# Tuning a nanobody against a histidine phosphatase family protein

The target is a histidine phosphatase family protein from a Saprospiraceae bacterium.

Target sequence: MKKVIIIRHAKSSWNDFNLSDFDRPLDSRGLRDAPLMAERLKKAGHIPQILISSNALRAKTTANYFSTVFDLDVRLVPSLYHGQPDDYLNVITELEEDIKTVALFGHNPGITYIANLIKPGCTDNIPTCGIIVATLSDMMWEEADWNKMTLTELMYPIKN

Starting nanobody, numbered sequentially rather than by an antibody scheme: QVQLQESGGGLVQAGGSLRLSCAASGTISRIDTMGWYRQAPGKEREFVATIVNGVIKIYADSVKGRFTISRDNAKNTVYLQMNSLKPEDTAVYYCAVSVNNGTLRLYWGQGTQVTVSS

Predicted complex (target, then binder):
Amino acid sequence: MKKVIIIRHAKSSWNDFNLSDFDRPLDSRGLRDAPLMAERLKKAGHIPQILISSNALRAKTTANYFSTVFDLDVRLVPSLYHGQPDDYLNVITELEEDIKTVALFGHNPGITYIANLIKPGCTDNIPTCGIIVATLSDMMWEEADWNKMTLTELMYPIKN
Amino acid sequence: QVQLQESGGGLVQAGGSLRLSCAASGTISRIDTMGWYRQAPGKEREFVATIVNGVIKIYADSVKGRFTISRDNAKNTVYLQMNSLKPEDTAVYYCAVSVNNGTLRLYWGQGTQVTVSS
Repeated sequence: MKKVIIIRHAKSSWNDFNLSDFDRPLDSRGLRDAPLMAERLKKAGHIPQILISSNALRAKTTANYFSTVFDLDVRLVPSLYHGQPDDYLNVITELEEDIKTVALFGHNPGITYIANLIKPGCTDNIPTCGIIVATLSDMMWEEADWNKMTLTELMYPIKN
Repeated sequence: QVQLQESGGGLVQAGGSLRLSCAASGTISRIDTMGWYRQAPGKEREFVATIVNGVIKIYADSVKGRFTISRDNAKNTVYLQMNSLKPEDTAVYYCAVSVNNGTLRLYWGQGTQVTVSS
């Protein structure tokens, strides 16, 4: 059983108009939510062996809170910055077979598209710091496709 | 591989000031962010302040106007100037440093106690 965990970056700020989109930081809500969602993922029993993130500041900062919780480095993959579902799939299909659980950090709309490719109609939006958990049964990573996965969980930050 | 050395905590009267520091050392190519979290007994760790790329400062609402974050890039050291301290600021304060050595890792300090008496 292989597991794919996909995480939308935590809430970011548009308060500084001199910053590029790539360099937009998390806001105070995002800085609260990212560590909490990392702990919730661990408590739910979802344990990644590798963390892979878009290199945009908001995505890699989000992923970095998971690095401590799971004792893993974060690997940066530029193609996930505003990646389409195929950009995520290309990362997945190249994983070594001794990896059974992967976490990928990225952006909408690509992440919301992925959720609906796995289970059509499951949501209209994955919120910031939202988490998709899916499984791939009895299949090599190189054979993976979204329509061959089973959506097992959607986890969202608690509003309040 | 990376070590964080925090200092500057202690006991202070309400309305007083403290300055925390955290120096990062070891194998460091680039620091992306440096910041502070705090945890009071029986509560979850909460965000206090961060400095991003040495320039952008972000504060929790509860500390805005009272706390100032700053960084000495030459020394890889982050500071938190805490003014107008309140009993509610009593907590263990943790330094958090994001290091990019080709891959990214978040390091946490051991924590330094801040106690504000009324």

Every structure and outcome here comes from computation, and no affinity has been measured.

## I56V and L106Y

The starting design is our first reference. Its CDR2 residue I56 rests against target L19. In CDR3, L106 lies against the target's helical N64 and Y65, and its backbone hydrogen-bonds to N64, S67 and T68. Is a mutant with I56V and L106Y predicted to bind more strongly or more weakly?

Much more weakly, with no reliable binding pose. Tyrosine may crowd the helix, or valine may fall short of L19, but this mutant cannot separate the two.

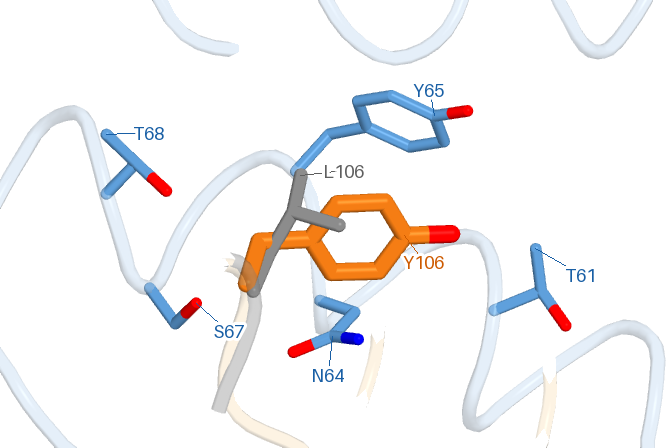
L106Y overlaid on the reference pose near target N64, Y65, S67 and T68, with the old side chain gray, the new one orange and target residues blue. Dashes in these pictures mark polar contacts in a single prediction; the text follows the consensus of the predictions, so the two can differ.

## N100D

Binder N100, in CDR3, only grazes target L76. Is N100D likely to make the nanobody stickier?

No, it is predicted to be less sticky. D100 finds no lasting partner, and binder T103 loses touch with target R75. An unpaired charge near a leucine may cost more than the neutral amide did.

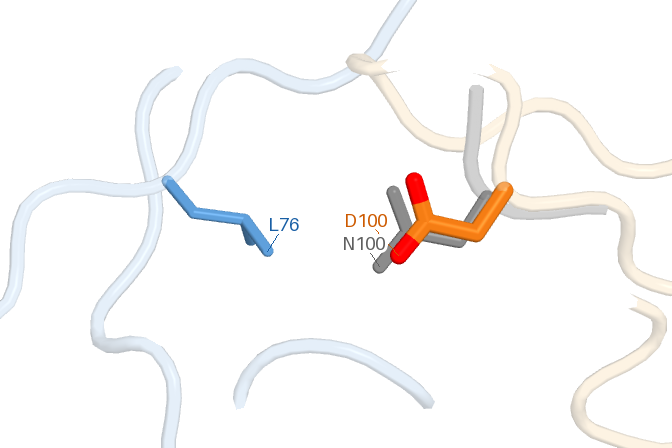
N100D beside target L76.

## N53Q and T103E

Binder N53, in CDR2, brushes target L57. CDR3's T103 hydrogen-bonds to target D73 and lies along D73, V74 and R75. What is the verdict on N53Q with T103E?

Strongly unfavorable: predicted binding is far weaker, and no convincing pose emerges. Repulsion between glutamate and target D73 is plausible, though N53Q may share the blame.

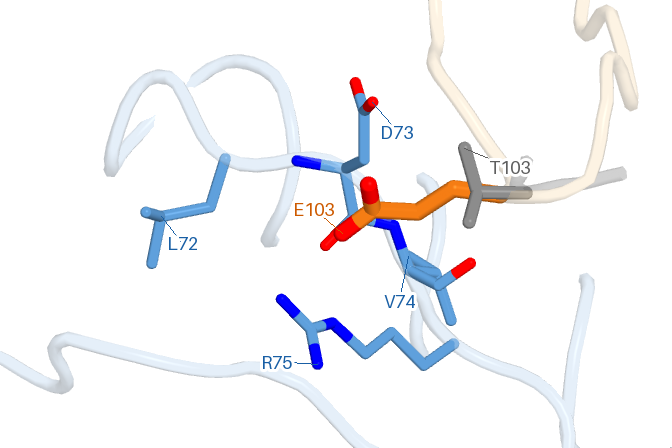
T103E overlaid on the reference pose near target D73, V74 and R75.

## R105T

Binder R105, in CDR3, leans on D71 and L72 in a target loop and forms salt bridges with D71 and D73. Does R105T improve predicted binding?

No, it is a large regression, leaving the pose uncertain. Short, neutral threonine probably cannot replace a long, positive side chain between two aspartates.

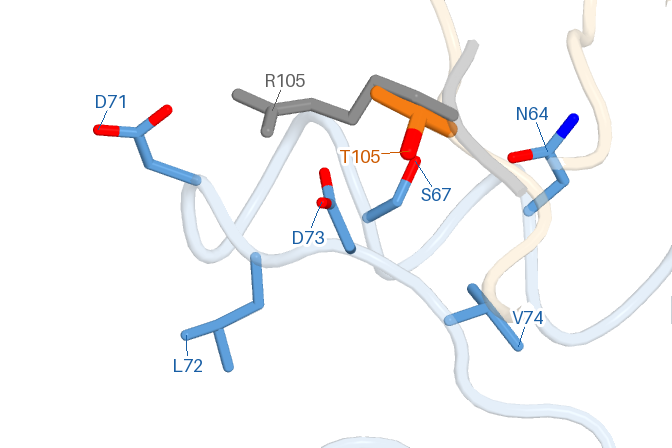
R105T overlaid on the reference pose near target D71, L72 and D73.

## R105F

Phenylalanine offers more bulk where binder R105 meets target D71, L72 and D73. Should we expect a stronger binder than the reference, or a weaker one?

A far weaker one, lacking a dependable modelled pose. The ring cannot form salt bridges, which suggests that bulk alone does not satisfy this loop.

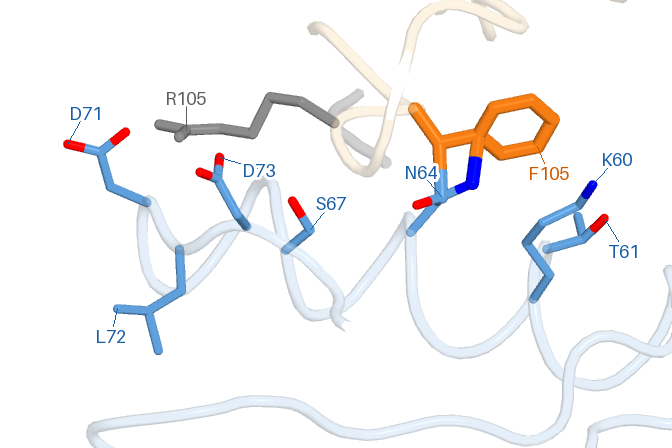
R105F near target D71, L72 and D73.

## R105G

Glycine removes the side chain with which binder R105 reaches target D71 and D73. Is R105G likely to be stickier?

No, likely far less sticky, and the prediction settles on no clear pose. Lost charge pairing is again the simplest explanation, perhaps compounded by a looser CDR3.

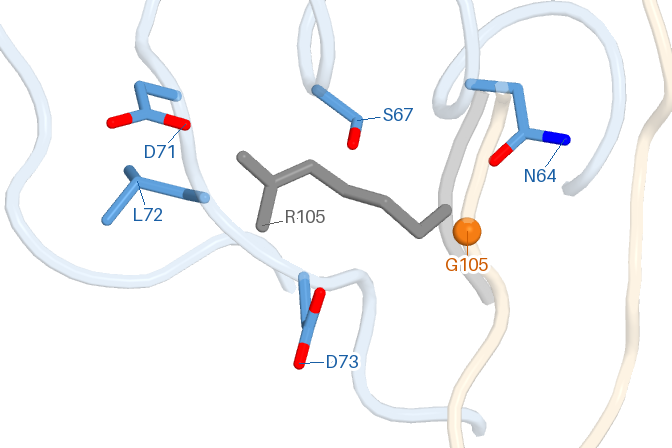
R105G near target D71, L72 and D73.

## K57I and L104A

Binder K57, in CDR2, has no consistent target contact. CDR3's L104 presses against target K60, N64 and V74, and makes a backbone-to-backbone hydrogen bond with V74, on a strand. What is the verdict on K57I with L104A?

Favorable: predicted binding is stronger, and both substitutions enter the reference. I57 still has no steady partner, while A104 keeps the K60 contact and the V74 backbone bond. Binder V52 gains contact with target P25. Binder S98 and L106 lose their hydrogen bonds to target N64, and T103 leaves target R75.

A smaller residue at 104 may let CDR3 settle differently, but the contacts do not clearly explain the gain, and neither substitution can claim it alone.

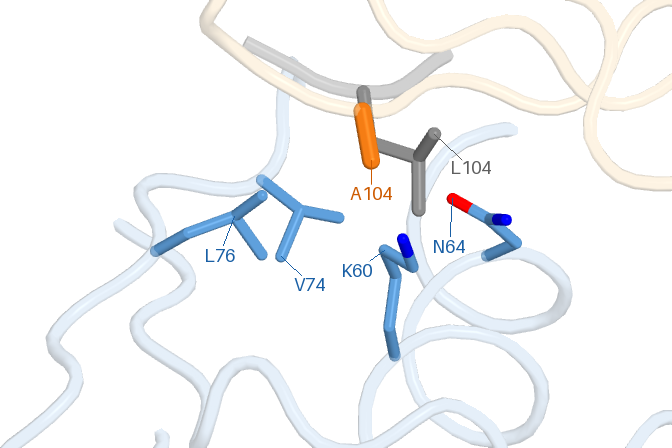
L104A among target K60, N64, V74 and L76.

## I58W

Binder I58, in CDR2, nestles against target P25, S28 and L31. Does I58W represent an improvement?

No, predicted binding falls sharply, and no trustworthy pose remains. Tryptophan is probably too large for a patch that isoleucine already fills.

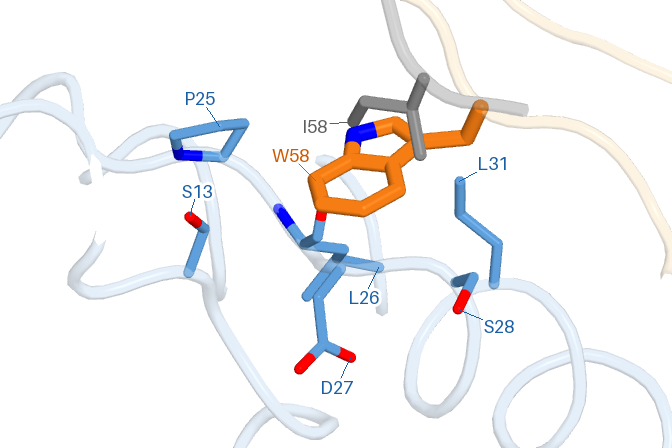
I58W near target P25, S28 and L31.

## N53Y

Binder N53 makes only glancing contact with target L57. Is N53Y predicted to bind more strongly than the reference, or more weakly?

Neither; it comes out about the same, so N53 stays. Y53 lies against target D23 and L57, but the added contact brings no evident benefit, perhaps because it is peripheral.

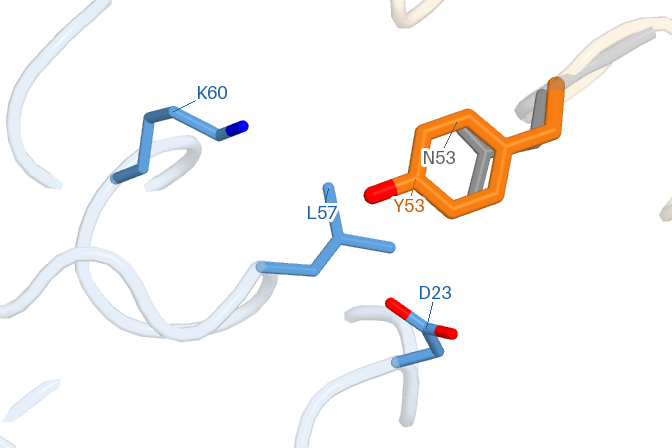
N53Y beside target D23 and L57.

## L106Y

In the current reference, binder L106 sits against target N64 and Y65, with a backbone hydrogen bond to S67. Is L106Y on its own likely to be stickier?

No, likely much less sticky, with no credible pose. Tyrosine probably fits poorly against the helix. That could account for the first mutant's result, leaving the effect of I56V unknown.

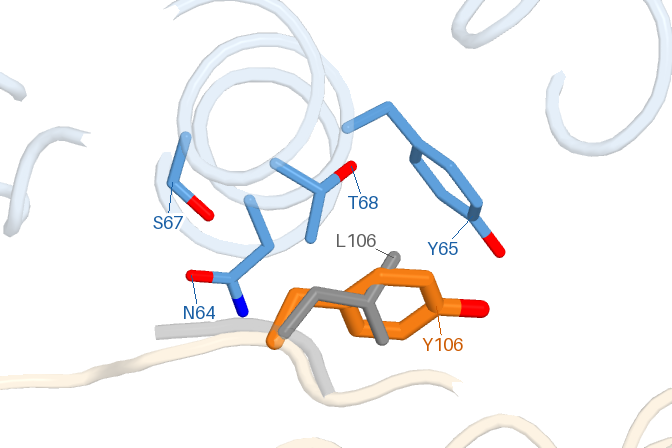
L106Y overlaid on the reference pose near target N64, Y65, S67 and T68.

## Y59H and R105E

Binder Y59, in CDR2, skims target S28. Binder R105 pairs with target D71 and D73, and its backbone now hydrogen-bonds to N64. What is the verdict on Y59H with R105E?

Very unfavorable: binding is predicted to be far weaker, and the pose is unresolved. Glutamate would face two like charges, a likely cause given the other substitutions at 105, although Y59H is not tested separately.

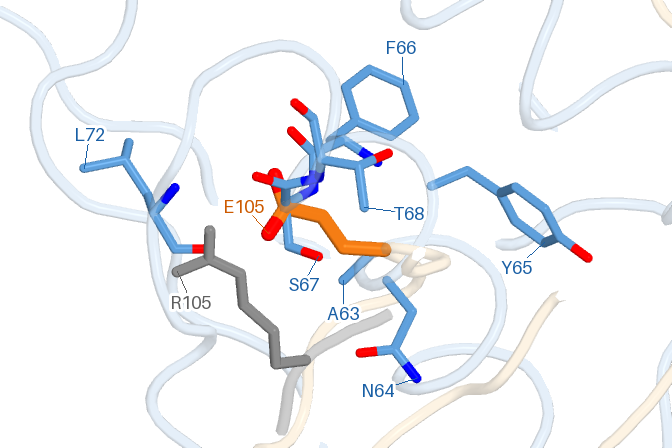
R105E overlaid on the reference pose near target N64, S67 and L72.

## R105L and L106I

Binder R105 engages the target's acidic loop, while L106 touches target N64, Y65 and S67. Does R105L with L106I improve predicted binding?

No, it is a steep regression, without a well-defined pose. Losing the salt bridges could be enough to explain it, so we cannot tell whether isoleucine suits position 106.

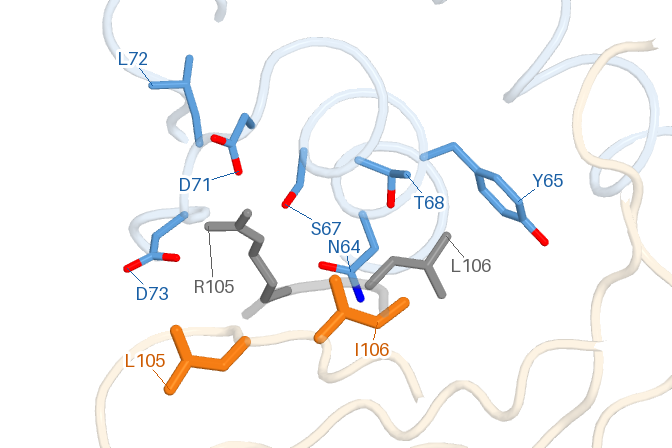
R105L and L106I near target N64, Y65, D71 and D73.

## N100D with I57 and A104 in place

Binder N100 now grazes target K60 as well as L76. In this setting, is N100D predicted to give a stronger binder or a weaker one?

A stronger one, and it becomes the reference. D100 forms a salt bridge with target K60, while binder T103 gives up its hydrogen bond to target D73. The same substitution hurt earlier, when aspartate had no partner. Shrinking binder L104, which also touched K60, may have opened access to the lysine.

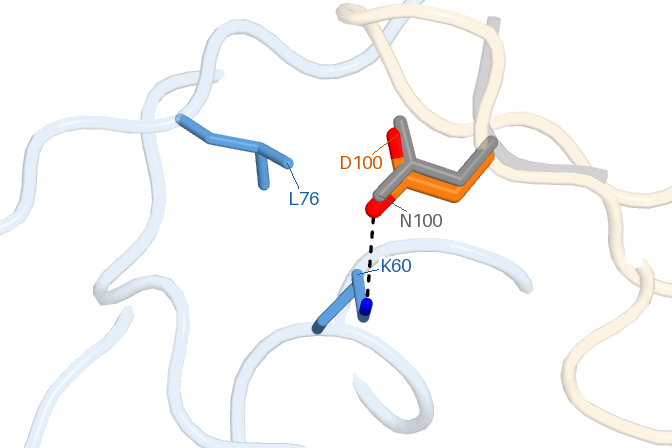
N100D beside target K60 and L76.

## S98T

Binder S98, in CDR3, now makes only faint contact with target N64. Is S98T likely to make the nanobody stickier?

Yes, it is predicted to be stickier, and T98 joins the reference. Threonine sits against N64, and binder L106 trades a backbone hydrogen bond to target T68 for packing against it. The extra methyl group plausibly fills a small gap beside the helix.

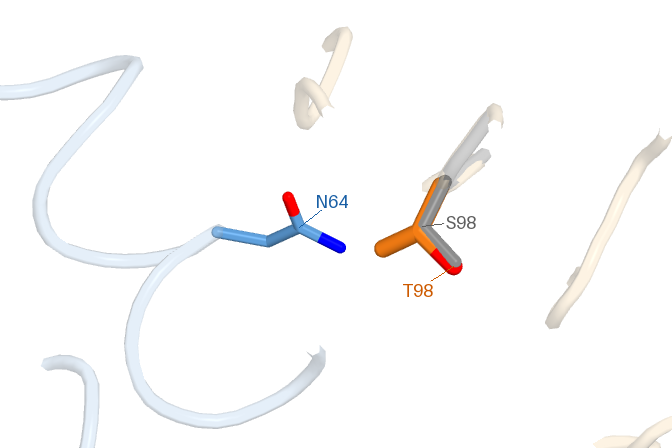
S98T beside target N64.

## R105G with I57, T98, D100 and A104 in place

Binder R105 bridges target D71 and D73, touches L72 and bonds to N64 through its backbone. What is the verdict on R105G in this reference?

Strongly unfavorable, with much weaker predicted binding. A pose survives this time, and G105 keeps the N64 backbone bond but loses the contacts with the acidic loop. Binder A104 shifts from target K60 to V74 and L76, and L106 loses its bond to target S67. The arginine side chain seems both to grip the target and to position its neighbors.

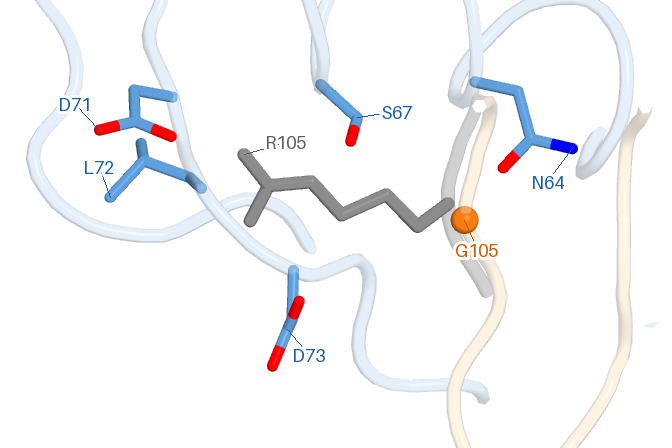
R105G near target N64, D71, L72 and D73.

## T98S and A104G

Binder T98 rests on target N64, while A104 touches target K60 and pairs backbones with V74. Does T98S with A104G improve predicted binding?

No, it is a large regression, and the pose becomes unreliable. Serine undoes an earlier gain, and glycine may loosen the backbone facing V74, but their shares cannot be separated.

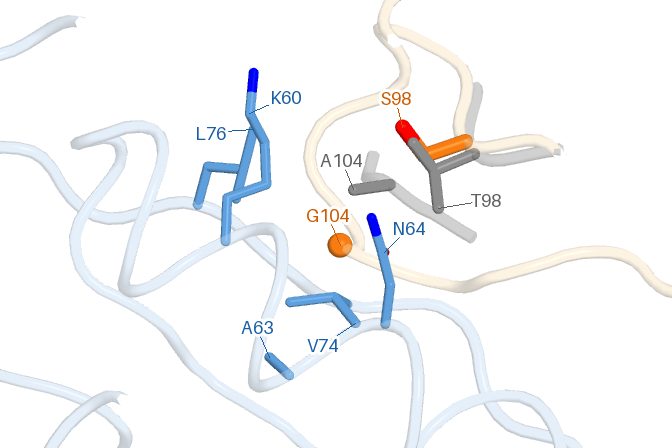
T98S and A104G overlaid on the reference pose near target K60, N64 and V74.

## What this target wants

The best design carries K57I, S98T, N100D and L104A. It is predicted to bind far better than the start, with a confidently modelled interface.

Final sequence: QVQLQESGGGLVQAGGSLRLSCAASGTISRIDTMGWYRQAPGKEREFVATIVNGVIIIYADSVKGRFTISRDNAKNTVYLQMNSLKPEDTAVYYCAVTVDNGTARLYWGQGTQVTVSS

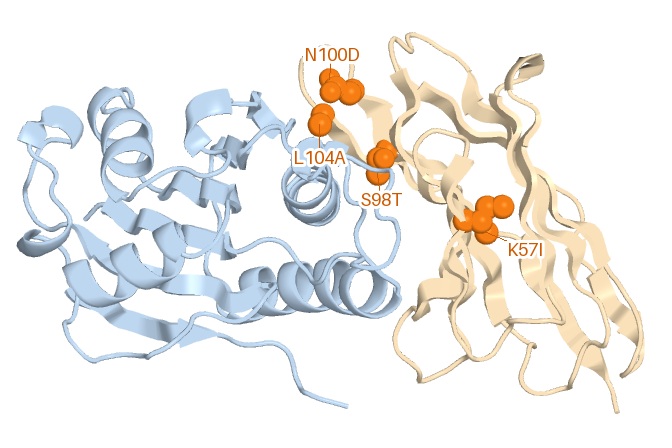
The final complex, with the target pale blue, the binder pale orange and side chains that differ from the start as orange spheres.

The predictions favor a CDR3 that matches the target's charges: arginine at binder 105 for target D71 and D73, and aspartate at 100, provided it can reach target K60. Binder D32, in CDR1, also pairs with that lysine.

Around the target helix bearing N64 and Y65, they favor modest side chains: threonine at binder 98 and leucine at 106. Alanine at 104, introduced together with I57, preserves the backbone bond to target V74.

Binder V52, I56 and I58 supply aliphatic contacts across target L19, P25, S28 and L31. Framework aromatics complete the modelled interface, with F47 on target S28 and L31, Y37 on Y65, and W108 on Y65 and T68, though these three are never varied.

The predictions argue against replacing binder R105, placing large aromatics at 58 or 106, or adding a charge that has no partner. Glutamate at 103 and glycine at 104 are also suspect, although each appears only alongside another substitution.